Interviewer: The target is an anti-sigma factor antagonist from Flammeovirga: MEYKIENIDNVTVINVTGFLDANTSSILDEKIHILITKEGHTKVILNLKDVTYMSSSRLRIFLSASKEMQNVDGKFVVCNANDTIKDIVKMSGFDMIVELKDTLEDSLEIVK

The starting design is a 63-residue minibinder: SKEEAMKAVVRPQLAISKRSVEMLKILVRRAKEAGDKKAFAKYTRLLKSMKELVVYLKEYLAQ

Co-folded model of the target and the binder:
């Protein structure tokens, strides 16, 4: 798992590549925590376009980020999730907690 | 508190996820009986994933 962070119009975009398993997801979860709680980022997009595998227990990243962002009245959006991730998010009702958008462009529109 | 407010949002998620597990068990059985290898693999993967999520949500609400 690799990630790259870019800033687009005062929005923090985290571009994730590869596998989100137990070992790699804790790294990403900690980075998101730091961005929100210590660096004061209030508009964060998680871009999953290049994620090839993600177990459902890793969706806790979405819950954690949403909880932390709620504490600072910010916005957390996930985009480019594959069909399996979309199915799990819908089947769990997580789409009521986490904003899912199809593309990065759509996500940028909702957080601005 | 904001923690209790988040738990109140998560509780319906747990209930929905549990119902989805039961539905997926039926879909896995039907796919196996039909010999539908693609559907069987898909629903088996989704069932495993949803069971893991149910465990996580239960633990979240218990803390």
């Amino acid at each position: 798992m690799e990630y790259k962070i870019e800033n687009i119009d005062n929005v923090t975009v985290i571009n994730v590549t590869g596998f989100l398993d137990a070992n790699t997801s804790s790294i990403l979860d900690e980075k998101i925590h730091i961005l929100i709680t210590k660096e004061g980022h209030t508009k964060v997009i998680l871009n999953l376009k290049d994620v090839t595998y993600m177990s459902s227990s890793r969706l806790r990243i979405f819950l954690s980020a949403s909880k932390e962002m709620q504490n600072v009245d910010g916005k957390f959006v996930v985009c480019n999730a594959n069909d399996t991730i979309k199915d799990i998010v819908k089947m769990s009702g997580f789409d009521m907690i986490v904003e899912l958008k199809d593309t990065l462009e759509d996500s940028l529109e909702i957080v601005k | 508190s904001k923690e209790e407010a988040m738990k109140a949002v998560v509780r319906p998620q747990l209930a929905i996820s549990k119902r989805s597990v039961e539905m997926l068990k039926i879909l896995v059985r039907r796919a196996k009986e039909a010999g539908d290898k693609k559907a069987f693999a898909k629903y088996t993967r989704l069932l495993k994933s949803m069971k893991e999520l149910v465990v996580y949500l239960k633990e979240y609400l218990a803390q």

How does it sit?

Designer: Every structure and binding effect here is computed rather than measured, and could be mistaken. The binder lays two helices against a mostly helical surface. Its first runs from target Asn71 past Ile97 and Phe94 to Met91. Its second covers target Ile88, Phe94, Arg60 and Leu63.

Interviewer: The first trial swaps the binder's proline 12 to lysine and isoleucine 16 to lysine. What happens to binding?

Designer: Predicted binding increases, and this becomes the working design. Binder Ile16 lay against target Ser92 and Gly93. Lysine instead hydrogen-bonds to the target's Lys90 backbone, forms a salt bridge with Asp95 and meets Met96. Binder Lys12 only grazes target Met96. The polar contacts may help, but neither swap is tested alone.

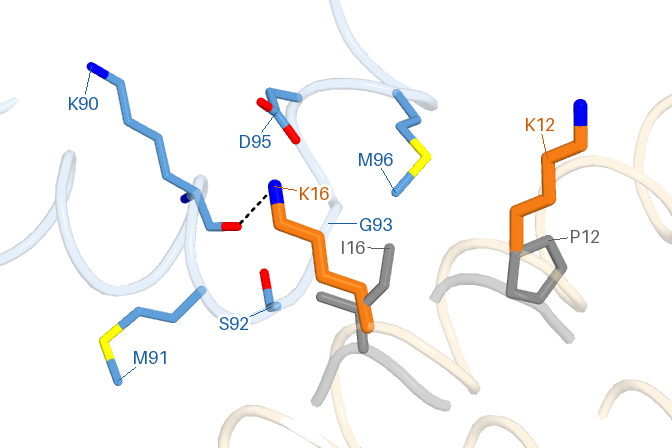
Isoleucine 16 to lysine and proline 12 to lysine near target Lys90, Asp95 and Met96, with old side chains gray, new ones orange and target residues blue. In every panel, a dashed line is a polar contact in that particular model; the discussion ignores those that don't recur across predictions.

Interviewer: Is the variant with leucine 53 to isoleucine and tyrosine 56 to methionine the better binder?

Designer: Yes, predicted better, and both swaps carry forward. Binder position 53 trades target Phe94 for Ser56. Binder position 56 keeps target Arg60 and exchanges Leu63 for Leu59 and Phe94. Flexible methionine may fit this hydrophobic patch better than a rigid ring, though either swap could be responsible. The salt bridge to target Asp95 disappears, so it seems dispensable.

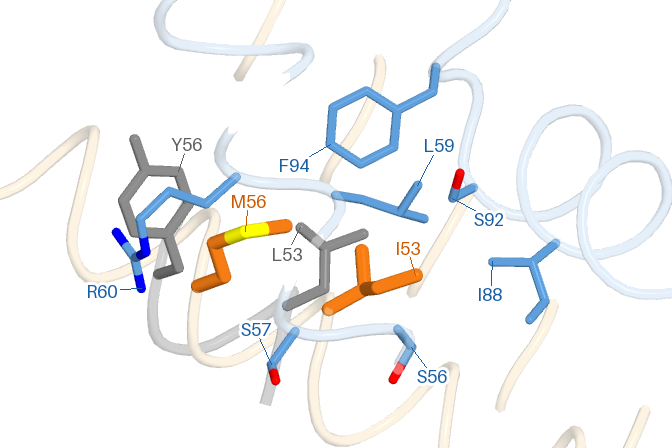
Leucine 53 to isoleucine and tyrosine 56 to methionine, with target Ser56, Leu59, Arg60 and Phe94.

Interviewer: Do serine 49 to glycine and isoleucine 53 to leucine disrupt association?

Designer: No, predicted association is essentially unaffected, and the working design stands. Binder position 49 bonds to target Ser56 through its backbone, which glycine can also do. Binder Leu53 leaves target Ser92 but finds Leu59 and a backbone hydrogen bond to Ser56.

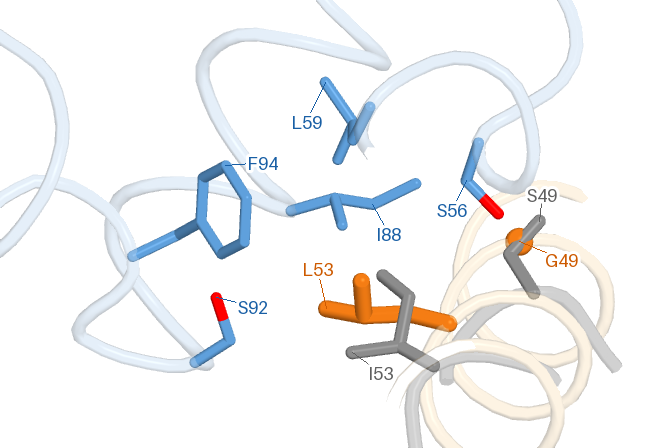
Isoleucine 53 to leucine and serine 49 to glycine, with target Ser56, Leu59 and Ser92.

Interviewer: Is glutamine 13 to methionine enhancing, neutral or detrimental for affinity?

Designer: Enhancing, by prediction, so it joins the working design. The glutamine hydrogen-bonded to the target's Ser92 backbone. Methionine gives that up, keeps target Gly93 and Phe94, and adds Ile97. This largely nonpolar surface probably rewards hydrophobic coverage more than that bond.

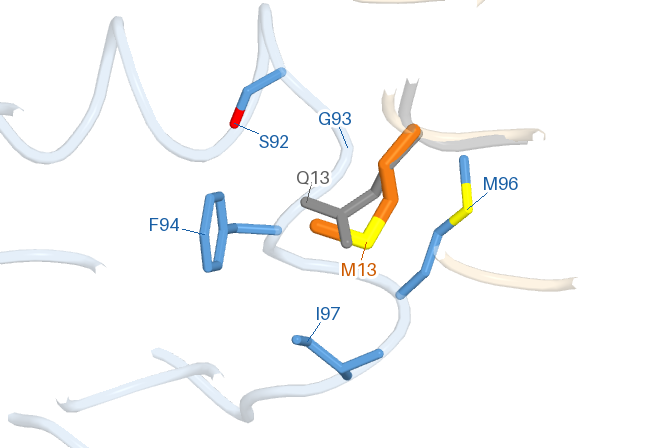
Glutamine 13 to methionine, with target Gly93, Phe94 and Ile97.

Interviewer: Against the working design, do leucine 57 to aspartate and glutamate 59 to lysine improve binding?

Designer: No, predicted binding declines, and both are dropped. Binder Leu57 rests on target Phe94, which aspartate hardly reaches. Binder Lys59 loses the glutamate's faint contact with target Arg60. Putting a charge beside the aromatic ring is a plausible cost, though lysine near arginine could also contribute.

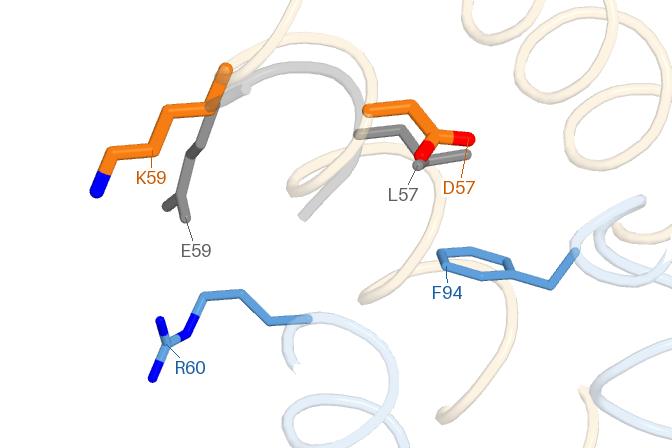
Leucine 57 to aspartate and glutamate 59 to lysine, with target Arg60 and Phe94.

Interviewer: What happens with leucine 46 to histidine and tyrosine 60 to tryptophan?

Designer: Computed binding stays put, so neither is kept. Histidine retains target Ile88, adds Thr84 and Met91, and hydrogen-bonds to Asp87. Tryptophan covers target Leu63 as tyrosine did. Extra contacts need not make a better design.

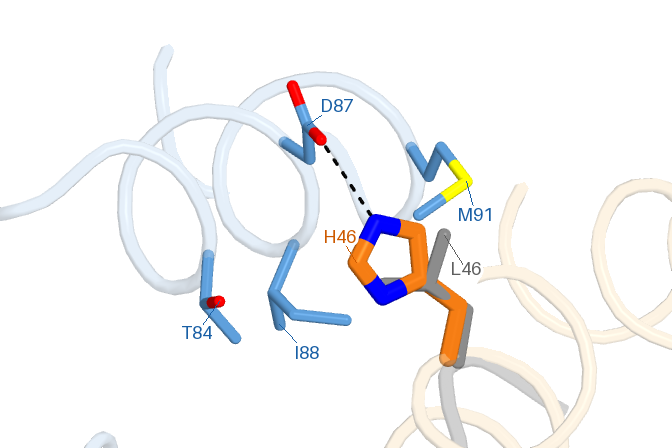
Leucine 46 to histidine, with target Thr84, Asp87, Ile88 and Met91.

Interviewer: Does methionine 50 to leucine make a better binder?

Designer: No, predicted comparable, and methionine stays. Both side chains nestle against target Ile88, Met91 and Ser92, suggesting that either medium-sized hydrophobic residue fills the space.

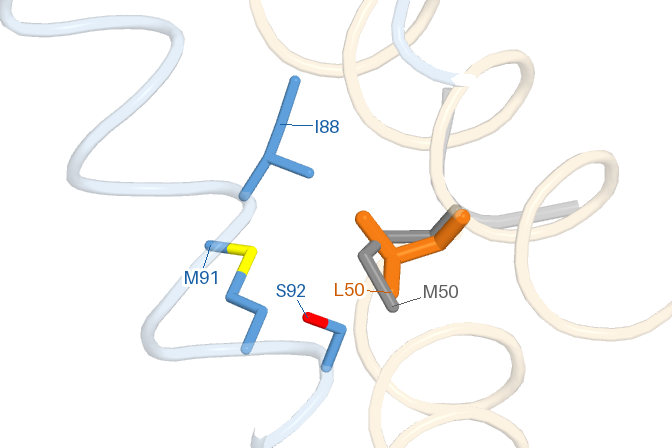
Methionine 50 to leucine, with target Ile88, Met91 and Ser92.

Interviewer: Is association disrupted by leucine 46 to isoleucine and serine 49 to aspartate?

Designer: No, it is modelled as about the same, and neither carries forward. Binder position 46 shifts from target Ile88 to Met91, while the aspartate hydrogen-bonds to target Ser56. Losses elsewhere, including binder Ile53's contact with target Leu59, may offset that bond.

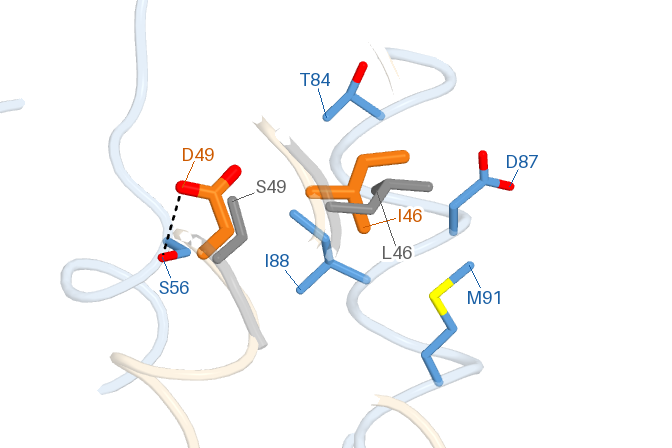
Serine 49 to aspartate and leucine 46 to isoleucine, with target Ser56, Ile88 and Met91.

Interviewer: How would you classify alanine 15 to glutamate with methionine 50 to phenylalanine?

Designer: Detrimental to predicted affinity, so both are discarded. Binder position 15 has no lasting target contact either way. Phenylalanine meets the same residues as methionine, but binder Ser20 and Ser49 lose their packing against target Met91 and Ile88, respectively. The ring may be too bulky, although an indirect effect of glutamate remains possible.

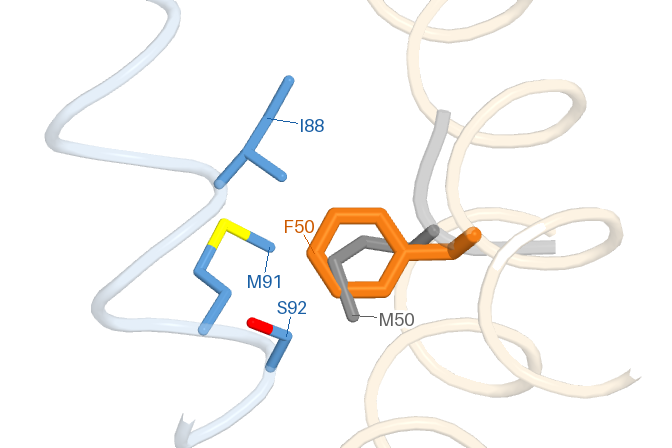
Methionine 50 to phenylalanine, with target Ile88, Met91 and Ser92.

Interviewer: Does binding improve with methionine 13 to isoleucine and serine 17 to asparagine?

Designer: No, predicted binding declines sharply, and the working design stands. Both positions keep their contacts and even add some. However, binder Lys16 and Ser20 lose their hydrogen bonds to the target backbone at Lys90 and Met91. Branched isoleucine or the larger asparagine may nudge the helix out of position.

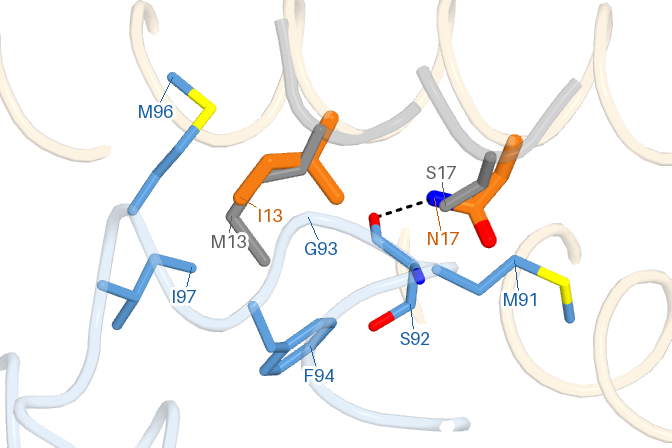
Methionine 13 to isoleucine and serine 17 to asparagine, with target Met91, Ser92, Phe94 and Ile97.

Interviewer: This trial swaps lysine 2 to leucine and lysine 16 to isoleucine. What does binding do?

Designer: It is expected to hold steady, and both lysines stay. Hydrogen bonds to the target's Asn71 and Lys90 backbones give way to packing, with leucine against target Gln70 and Asn71, and isoleucine against Ser92. Binder Lys16 therefore looks replaceable, at least in this pairing.

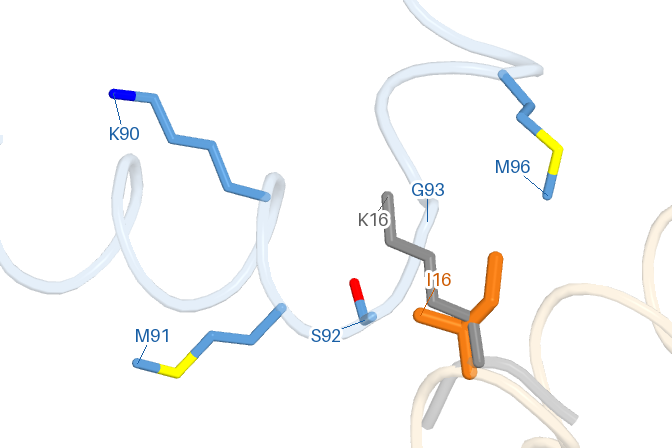
Lysine 16 to isoleucine, with target Lys90, Met91 and Ser92.

Interviewer: Is the variant with valine 9 to methionine and glutamine 63 to methionine better?

Designer: No, predicted comparable, so neither is adopted. Binder Met9 touches target Met96 and Ile97 just as the smaller valine does. Position 63, at the binder's tip, makes no consistent contact in either form.

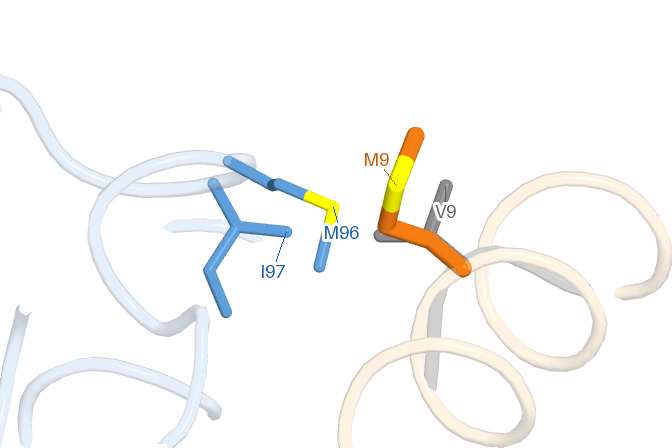
Valine 9 to methionine, with target Met96 and Ile97.

Interviewer: Do methionine 13 to arginine and lysine 16 to tyrosine disrupt association?

Designer: Yes, predicted association is severely disrupted, and both are dropped. Arginine loses target Phe94 and brings a charge beside Met96 and Ile97. Tyrosine spreads over target Met91, Ser92 and Gly93 without the bond to Lys90, and binder Ser17 loses its bond to target Ser92. Charge on a nonpolar patch and crowding by the ring are both plausible causes.

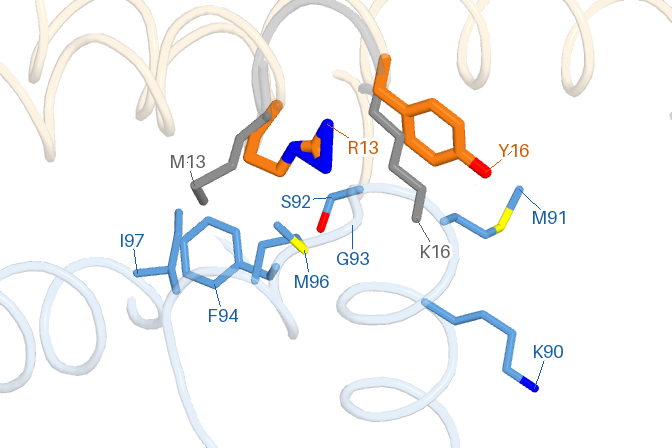
Methionine 13 to arginine and lysine 16 to tyrosine, with target Lys90, Ser92, Phe94 and Ile97.

Interviewer: Are methionine 6 to arginine and serine 17 to asparagine together enhancing, neutral or detrimental?

Designer: Detrimental in the prediction, so neither stays. Arginine keeps target Lys67 and hydrogen-bonds to Gln70, but asparagine loses the serine's bond to the target's Ser92 backbone. Binder Met56 also leaves target Phe94. Both trials containing binder Asn17 fare worse, which casts suspicion on it without isolating it.

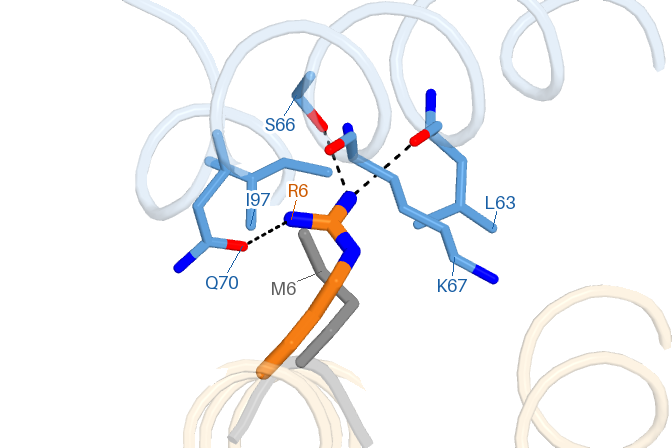
Methionine 6 to arginine, with target Lys67 and Gln70.

Interviewer: Compared with the working design, is binding improved by lysine 16 to threonine and methionine 56 to glycine?

Designer: No, modelled binding declines, and both are set aside. Threonine trades target Lys90 and Met91 for Ser92. Glycine abandons target Leu59 and Phe94 and only brushes Arg60. Since binder position 16 tolerated isoleucine, glycine seems the likelier cause: it removes packing and tends to destabilize helices.

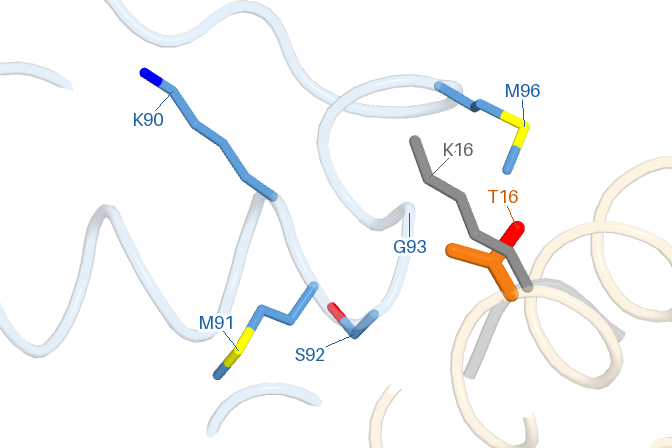
Lysine 16 to threonine, with target Lys90, Met91 and Ser92.

Interviewer: What happens to binding with alanine 5 to glutamate?

Designer: Predicted binding stays put, and alanine remains. It has no regular target contact, and glutamate merely skims target Gln70, probably too peripheral to matter.

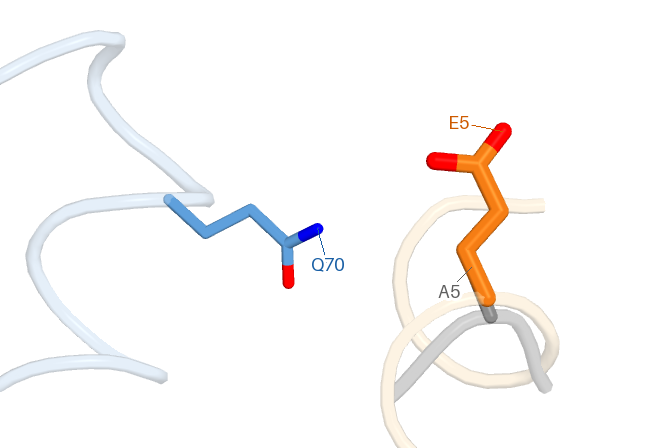
Alanine 5 to glutamate, with target Gln70.

Interviewer: Which design is best overall?

Designer: The working design from the fourth trial, predicted to be far better than the start. It carries proline 12 to lysine, glutamine 13 to methionine, isoleucine 16 to lysine, leucine 53 to isoleucine and tyrosine 56 to methionine, and its interface is modelled with confidence.

Its sequence is: SKEEAMKAVVRKMLAKSKRSVEMLKILVRRAKEAGDKKAFAKYTRLLKSMKEIVVMLKEYLAQ

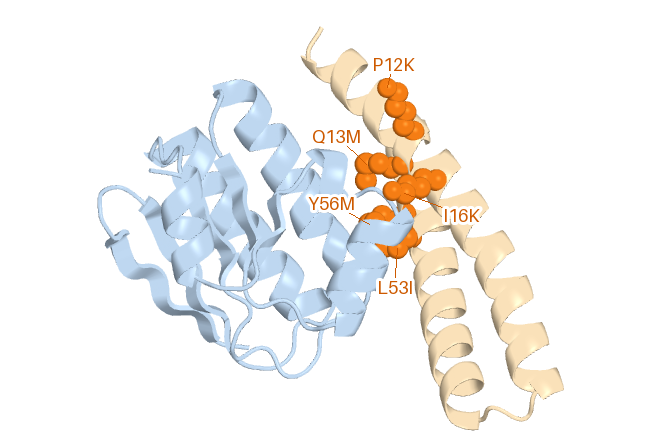
The final complex, with the target pale blue, the binder pale orange and side chains that differ from the start as orange spheres.

Interviewer: What does this target want from a binder?

Designer: The predictions favor hydrophobic coverage around target Phe94, supplied by binder Met13, Ile53, Met56 and Leu57. Methionine at 13 has the clearest support, as the only swap to improve the design alone. Against target Ile88 and Met91, binder position 50 suits methionine or leucine.

Beside that core, the favored design hydrogen-bonds to the target backbone from Lys90 to Ser92 through binder Lys16, Ser17 and Ser20. A small side chain seems preferable at 17, while 16 can also be isoleucine. Binder positions 2, 5, 9, 46, 49 and 60 accept the alternatives tried without benefit.

The predictions disfavor charge at binder positions 13 and 57, bulky rings at 16 and 50, glycine at 56, and isoleucine at 13 alongside asparagine at 17. Each of those warnings comes from paired swaps, so the blame on any single residue is an inference.